# Reading a nanobody interface with S23 ribosomal protein

The starting design is a 115-residue nanobody that sits against its target, S23 ribosomal protein, mainly through its third binding loop, CDR3. Every structure and outcome here is a computed prediction, and none is an experimental measurement.

Target sequence: MAGSYKDLIVWQRAIQMTLAVYKLSAAFPKDETYGLTSQIRRASVSVASNIAEGYGRGSRGEYRQFLGIARGSNCEVQTQLFIARELGYGTPGLQKDADDLSDQVGKMLHALLDKLNRPSTN

Starting design: QLQLVESGGGLVQAGGSMRLSCAASRNIVGYLLGWHRQAPGKQRELVAKIGGRGALYADSVKGRFTISRDNTKNTVYLQMNSLKVEDTAVYYCAALDLNTIDLYWGQGTQVTVSS

The predicted pose of the binder on its target:
């Protein structure tokens, strides 16, 4: 299948972030299996999923709309990473990896949305 | 930079068919691709665009025009059927880079529909 969204840099970075989130959250306490672990994993998957959905919709306006949803999910990931760190979950190295990737994704989404919110030049 | 070159335009009788091609200088994966047209004395208007899952068409061409892409040839096509005199215009290929939001245009190809 033509996976053209897979050539989007922001999608690739979101996948890397999701993998870092899964690696970090694998060390969360078992009591969190259906709590923070489940929540952060779902939010991280949603980031890449919404980027791909925006691409697949086939219009500038819908691309912008779904990138906006992806940014919201990325803010959710960042919040949940903050909570995990405050609770002492995971290791500092894995925390830093996930933090750095979620920050990169956030900056990329911001830059893309900034450009997409400007009127098209014609 | 991405370069786009249109071909396939010319003179055609009303009711006829024509296929436009747009060759890209590099891989078109990651681009939102489209066709626009500009009739004499009018503003450039969208005709069709195609993303990863589907296509959108201007109301004036729905059911008559079909946009398609061949990623292996880095080419996008516009199949135009049941042509009308009002379809006479310069047709431009456009590509939006979904990584950078840069917009690229071809030089255009003339389509003239005679009655």
């Amino acid at each position: 299948m033509a996976g053209s969204y897979k050539d989007l840099i922001v999608w690739q970075r979101a996948i890397q972030m999701t993998l870092a989130v899964y690696k970090l959250s694998a060390a969360f306490p078992k009591d969190e299996t259906y709590g923070l672990t489940s929540q952060i994993r779902r939010a991280s998957v949603s980031v890449a999923s919404n980027i791909a959905e925006g691409y697949g919709r086939g219009s500038r306006g819908e691309y912008r709309q779904f990138l906006g949803i992806a940014r919201g999910s990325n803010c959710e990931v960042q919040t949940q990473l903050f909570i995990a760190r405050e609770l002492g979950y995971g290791t500092p190295g894995l925390q830093k990896d996930a933090d750095d990737l979620s920050d990169q994704v956030g900056k990329m989404l911001h830059a893309l949305l900034d450009k997409l919110n400007r009127p098209s030049t014609n | 930079q991405l370069q786009l070159v249109e071909s396939g335009g010319g003179l055609v009788q009303a009711g006829g068919s024509m296929r436009l091609s747009c060759a890209a200088s590099r891989n078109i994966v990651g681009y939102l691709l489209g066709w626009h047209r500009q009739a004499p004395g009018k503003q450039r208007e969208l005709v069709a665009k195609i993303g990863g899952r589907g296509a959108l068409y201007a109301d004036s061409v729905k059911g008559r025009f079909t946009i398609s892409r061949d990623n292996t040839k880095n080419t996008v096509y516009l199949q135009m059927n049941s042509l009308k005199v009002e379809d006479t215009a310069v047709y431009y290929c456009a590509a939006l880079d979904l990584n950078t939001i840069d917009l690229y245009w071809g030089q255009g190809t003339q389509v003239t529909v005679s009655s």

Residues are numbered sequentially along each chain, without an antibody numbering scheme. In CDR3, L98 rests against target Y55 and Y63, and its backbone hydrogen-bonds to Y63. Binder N99 touches target L8 and hydrogen-bonds to the backbone of D7 and I9. The backbone of binder T100 bonds to target K115, while binder I101 lies against the target helix bearing L112, K115 and L116. From the other loops, L32 in CDR1 meets target S59 and R60, and K49 in CDR2 meets S59.

Each variant makes one edit to the binder and is compared with the best design so far. An edit is carried forward only if it improves on that design.

## 1. L98->F

How would you characterise the impact of L98->F, in CDR3, on the bound state?

The bound state is predicted to be about as stable as before. Phenylalanine keeps leucine's contacts with target Y55 and Y63, including the backbone hydrogen bond, and binder I101 now reaches Y63 too. The ring appears to do much the same job, so L98 stays.

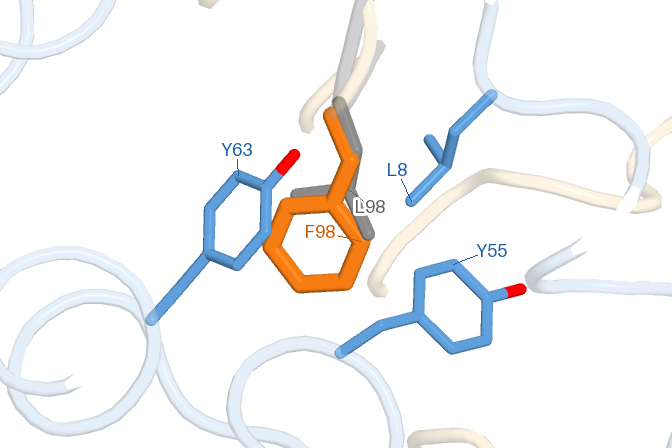
L98->F beside target L8, Y55 and Y63, with the old side chain gray, the new one orange and target residues blue. In every panel, a dashed line is a polar contact in that particular model; the discussion ignores those that don't recur across predictions.

## 2. R53->Q

Is the CDR2 variant R53->Q expected to keep, gain or lose binding?

It is expected to keep it. Arginine only grazes target G56, and glutamine does likewise. The positive charge seems to contribute little here.

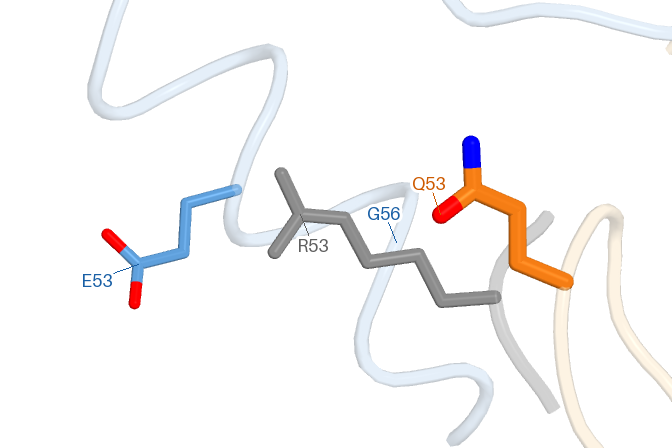
R53->Q with target E53 and G56.

## 3. L96->Y

Is L96->Y, in CDR3, affinity-enhancing, affinity-reducing or affinity-neutral?

It is predicted to be strongly affinity-reducing. Leucine makes only marginal contact with target R60, yet the tyrosine variant cannot be placed reliably on the target. There are no new contacts to interpret, though one possibility is that the larger ring does not fit and disturbs CDR3.

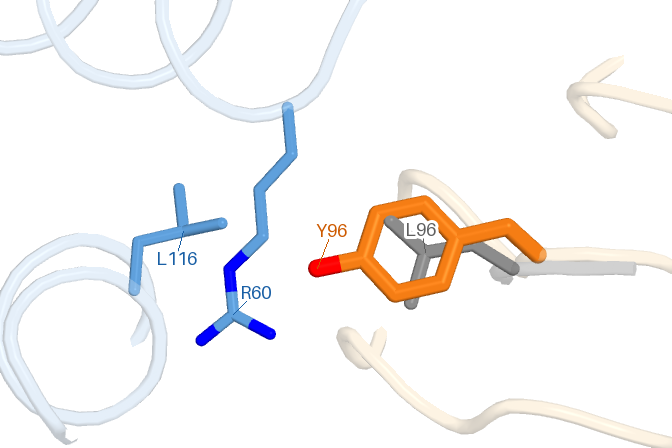
L96->Y with target R60 and L116.

## 4. R53->F

Does R53->F turn this nanobody into a better or a worse binder?

Neither; its predicted binding stays comparable. Where arginine brushes target G56, phenylalanine settles against Y5, Y55 and G56. Aromatic rings often pair well, but the added contact brings no clear advantage.

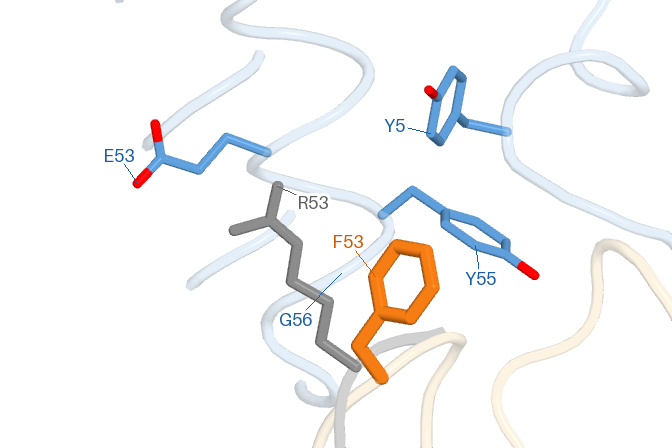
R53->F with target Y5, E53, Y55 and G56.

## 5. R53->S

True or false: R53->S strengthens binding to the target?

False; modelled binding is essentially unchanged. Serine has the same faint contact with target G56 as arginine. Removing most of the side chain costs little, which suggests that it bears little of the load.

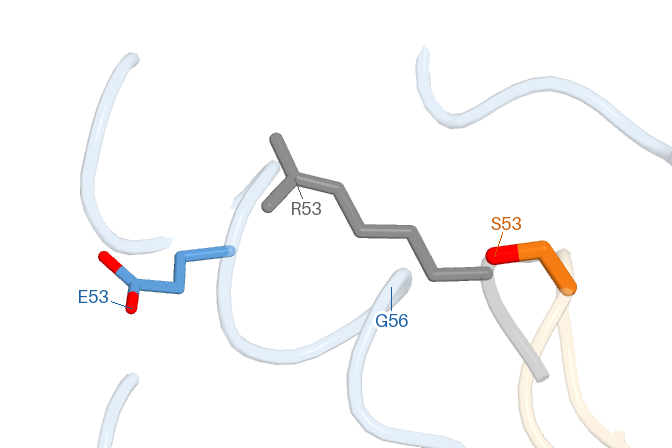
R53->S with target E53 and G56.

## 6. I101->L

What does I101->L, in CDR3, do to the bound state?

The bound state is predicted to be destabilised. Isoleucine fits against target L112, K115 and L116, whereas the leucine variant has no dependable bound arrangement. The two residues share their size and nonpolar character but branch at different carbons, so shape probably matters against this helix.

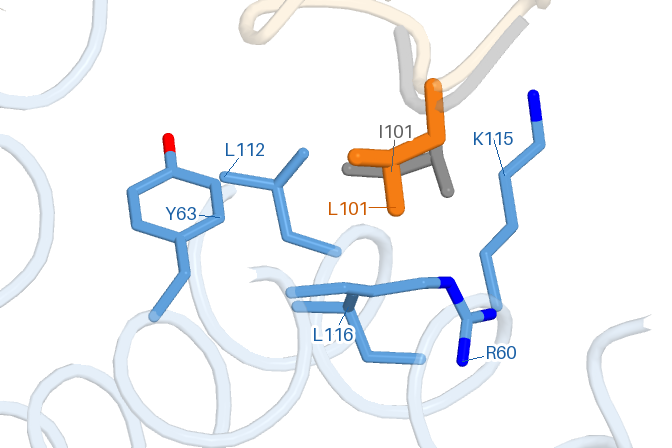
I101->L with target R60, Y63, L112, K115 and L116.

## 7. R53->Y

Would you expect the R53->Y variant to keep, gain or lose binding?

It is predicted to keep it. Like phenylalanine, tyrosine extends a glancing contact with target G56 into packing against Y5, Y55 and G56. Charged, polar and aromatic side chains all fare similarly here, and R53 remains.

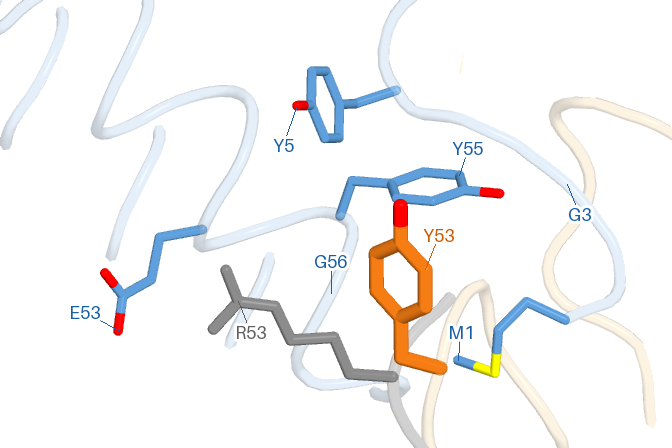
R53->Y with target residues including Y5, Y55 and G56.

## 8. G30->I

How would you categorise G30->I, in CDR1: affinity-enhancing, affinity-reducing or affinity-neutral?

It is computed to be affinity-enhancing, by a large margin. Glycine scarcely reaches target Y55, while isoleucine presses against D7 and L8, a patch that binder N99 already engages. The gain plausibly comes from covering nonpolar surface on L8, and perhaps from a less flexible CDR1. This variant becomes the best design so far.

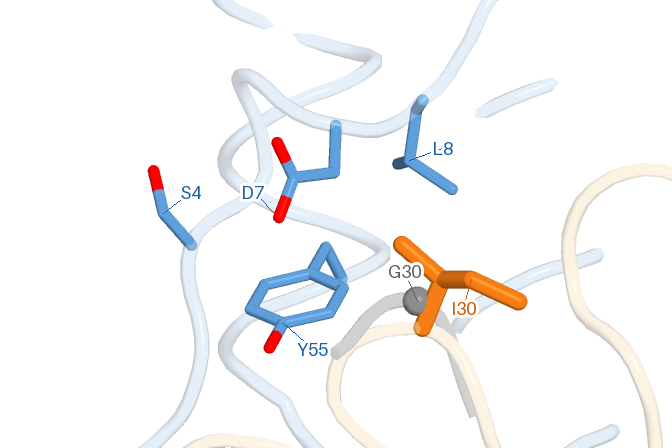
G30->I with target S4, D7, L8 and Y55.

## 9. L98->F

With I30 in place, does L98->F make a better or a worse binder?

The prediction is a worse binder. Both side chains contact target Y55 and Y63, and the backbone hydrogen bond to Y63 survives, so the contacts do not explain the decline. An edit tolerated in one design can carry a cost in another.

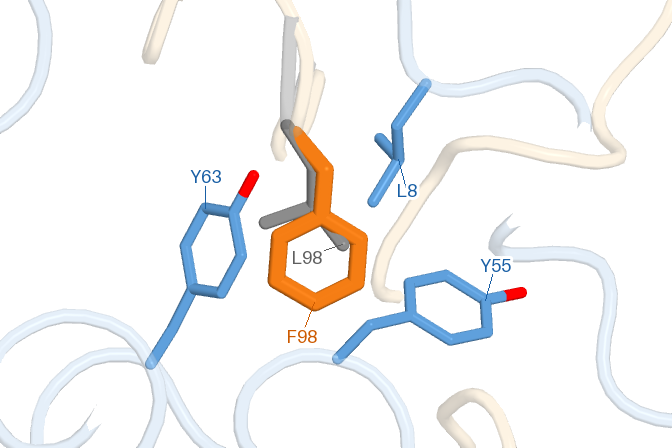
L98->F with target L8, Y55 and Y63.

## 10. G54->A

True or false: G54->A, in CDR2, strengthens binding?

True, predicted binding improves. Glycine only skims target G56. Alanine forms a hydrogen bond with it, backbone to backbone, and also leans on target R57. Its methyl group may both supply packing and steady the loop. A54 joins I30 in the best design so far.

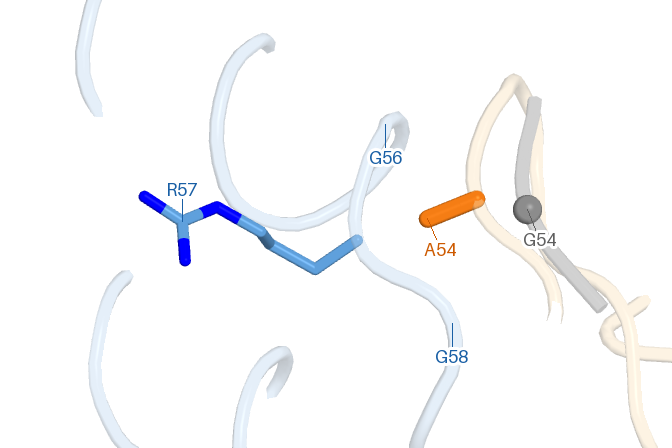
G54->A with target G56, R57 and G58.

## 11. G52->F

How does G52->F, in CDR2, affect the bound state?

The modelled bound state is destabilised. Glycine's backbone hydrogen-bonds to that of target Y55, and phenylalanine replaces this bond with packing. Binder R53 also loses its packing and the backbone bond it now makes to target G56, and binder K49 parts from target S59. The bulky ring probably keeps the two backbones from approaching closely.

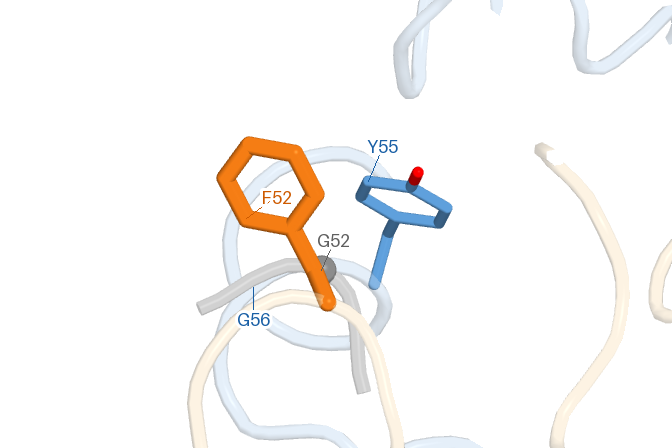
G52->F with target Y55 and G56.

## 12. L32->N

Is the CDR1 variant L32->N likely to keep, gain or lose binding?

It is predicted to lose binding. Leucine lies across target G58, S59 and R60, while asparagine only brushes these residues, Y55 and R57. Binder A54 loses its contact with target R57, although binder I101 gains one with target Y63. A smaller, polar amide seems a poor substitute for leucine's packing surface.

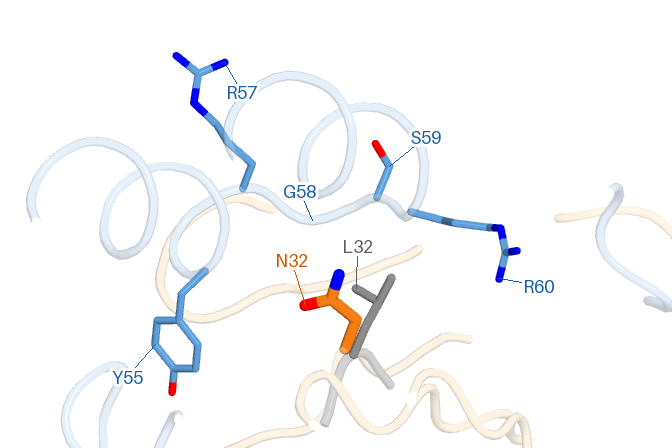
L32->N with target Y55, R57, G58, S59 and R60.

## 13. V29->T

Should V29->T, in CDR1, be classed as affinity-enhancing, affinity-reducing or affinity-neutral?

It is predicted to be affinity-neutral. Threonine gives up valine's contact with target G3 but retains S4 and the hydrogen bond from its own backbone to target Y55. The similar branched shape probably explains the tolerance, and V29 stays.

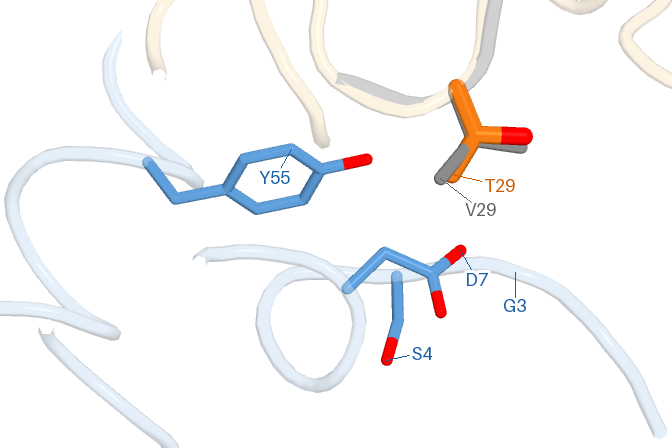
V29->T with target G3, S4, D7 and Y55.

## 14. L103->N

Could you assess whether L103->N, in CDR3, gives a better or a worse binder?

Neither; the two are computed to be comparable. Leucine hardly reaches target S120 and N122, and asparagine makes no lasting contact at all. Little appears to be lost or gained.

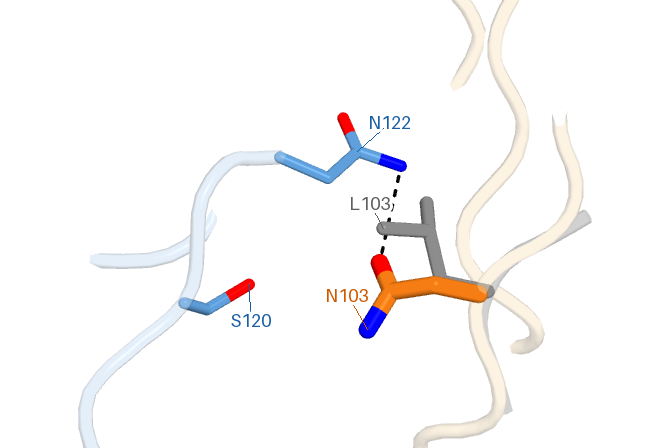
L103->N with target S120 and N122.

## 15. L98->F

True or false: L98->F strengthens binding in the design carrying I30 and A54?

False; predicted binding gets weaker. Phenylalanine preserves the contacts with target Y55 and Y63, keeps the backbone bond and even adds target L8. Again, the contacts leave the loss unexplained.

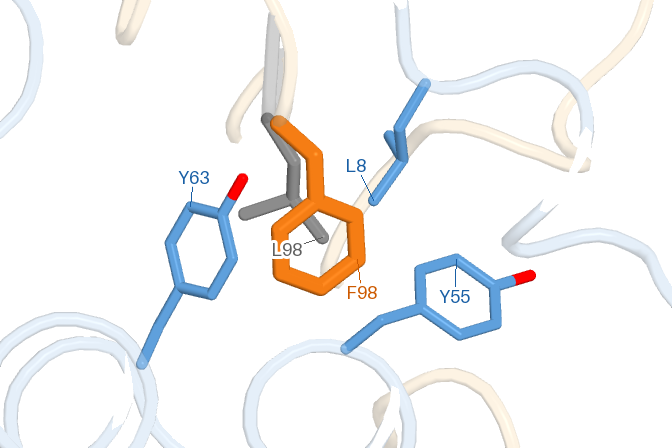
L98->F with target L8, Y55 and Y63.

## 16. L103->D

How would you describe the effect of L103->D on the bound state?

The bound state is predicted to be stabilised. In place of leucine's faint contacts, aspartate hydrogen-bonds to target S120 and N122 and rests against N122. Binder K49 trades target S59 for a hydrogen bond to the backbone of N122, and the backbone of binder A95 bonds to N122 as well.

Since the similarly sized asparagine brings no gain, the charged carboxylate is probably what helps secure this polar tail of the target. D103 is carried forward with I30 and A54.

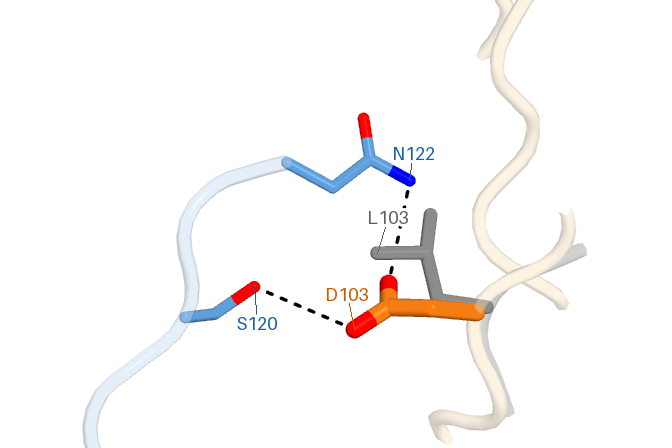
L103->D with target S120 and N122.

## 17. I101->M

Should the I101->M variant be expected to keep, gain or lose binding?

It is expected to lose binding. Methionine meets the same target residues as isoleucine: Y63, L112, K115 and L116. However, binder D103 and the framework residue W105 both lose their packing against target N122. Taken with the leucine variant, this suggests that isoleucine's branch next to the backbone helps position CDR3.

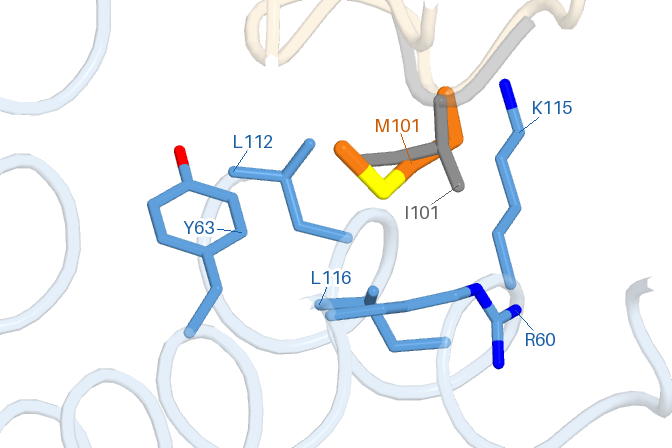
I101->M with target R60, Y63, L112, K115 and L116.

## 18. A54->G

Where does A54->G belong: affinity-enhancing, affinity-reducing or affinity-neutral?

It is modelled as affinity-reducing. Glycine keeps the backbone bond to target G56 but loses the contact with R57, and binder D103 loses its hydrogen bond to target S120. Alanine's advantage therefore seems to go beyond the G56 bond, and A54 stays.

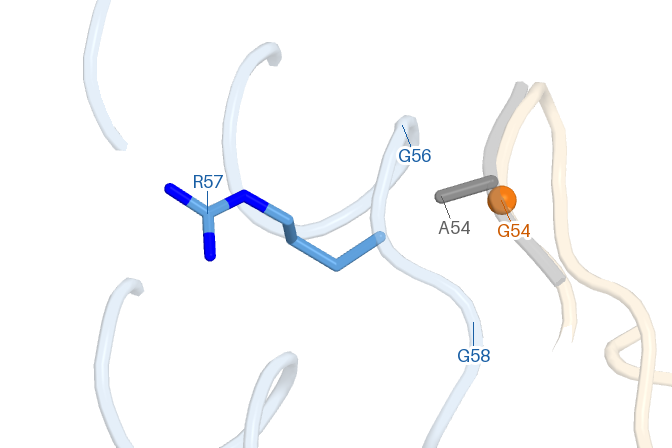
A54->G with target G56, R57 and G58.

## What this target wants from a binder

The best design overall carries G30->I, G54->A and L103->D. It is predicted to bind far better than the starting design, and its interface is modelled with confidence.

Final design: QLQLVESGGGLVQAGGSMRLSCAASRNIVIYLLGWHRQAPGKQRELVAKIGGRAALYADSVKGRFTISRDNTKNTVYLQMNSLKVEDTAVYYCAALDLNTIDDYWGQGTQVTVSS

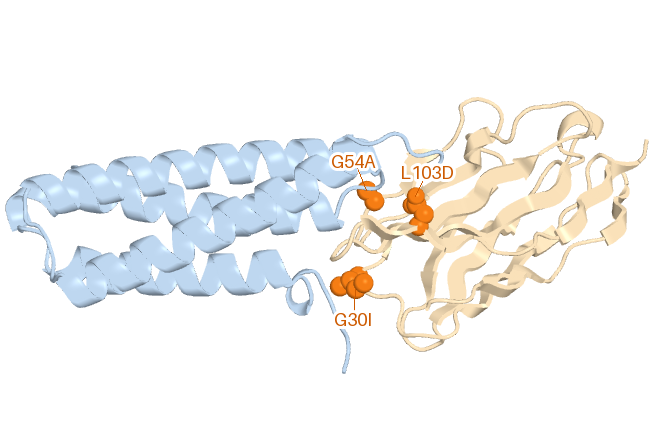
The whole final complex, with the target pale blue, the binder pale orange and the side chains that differ from the start as orange spheres.

The predictions favour branched, nonpolar binder side chains at four sites: I30 against target D7 and L8, L32 across target G58 to R60, L98 against target Y55 and Y63, and I101 against target Y63, L112, K115 and L116. Filling position 30 gives the largest predicted gain.

They also favour close backbone pairing between CDR2 and target Y55 and G56, with glycine at binder position 52 and alanine at 54. Polar side chains complete the interface. Binder N99, which no variant tests, bonds to the backbone of target D7 and I9, and the acidic binder D103 engages target S120 and N122.

Binder position 53 tolerates varied side chains in the starting design, and position 29 accepts threonine. The predictions disfavour the aromatic replacements tried at 52 and 96, phenylalanine at 98 once I30 is present, asparagine at 32, glycine at 54, and leucine or methionine at 101. As the rings at 53 and 98 show, touching more target residues does not by itself improve predicted binding.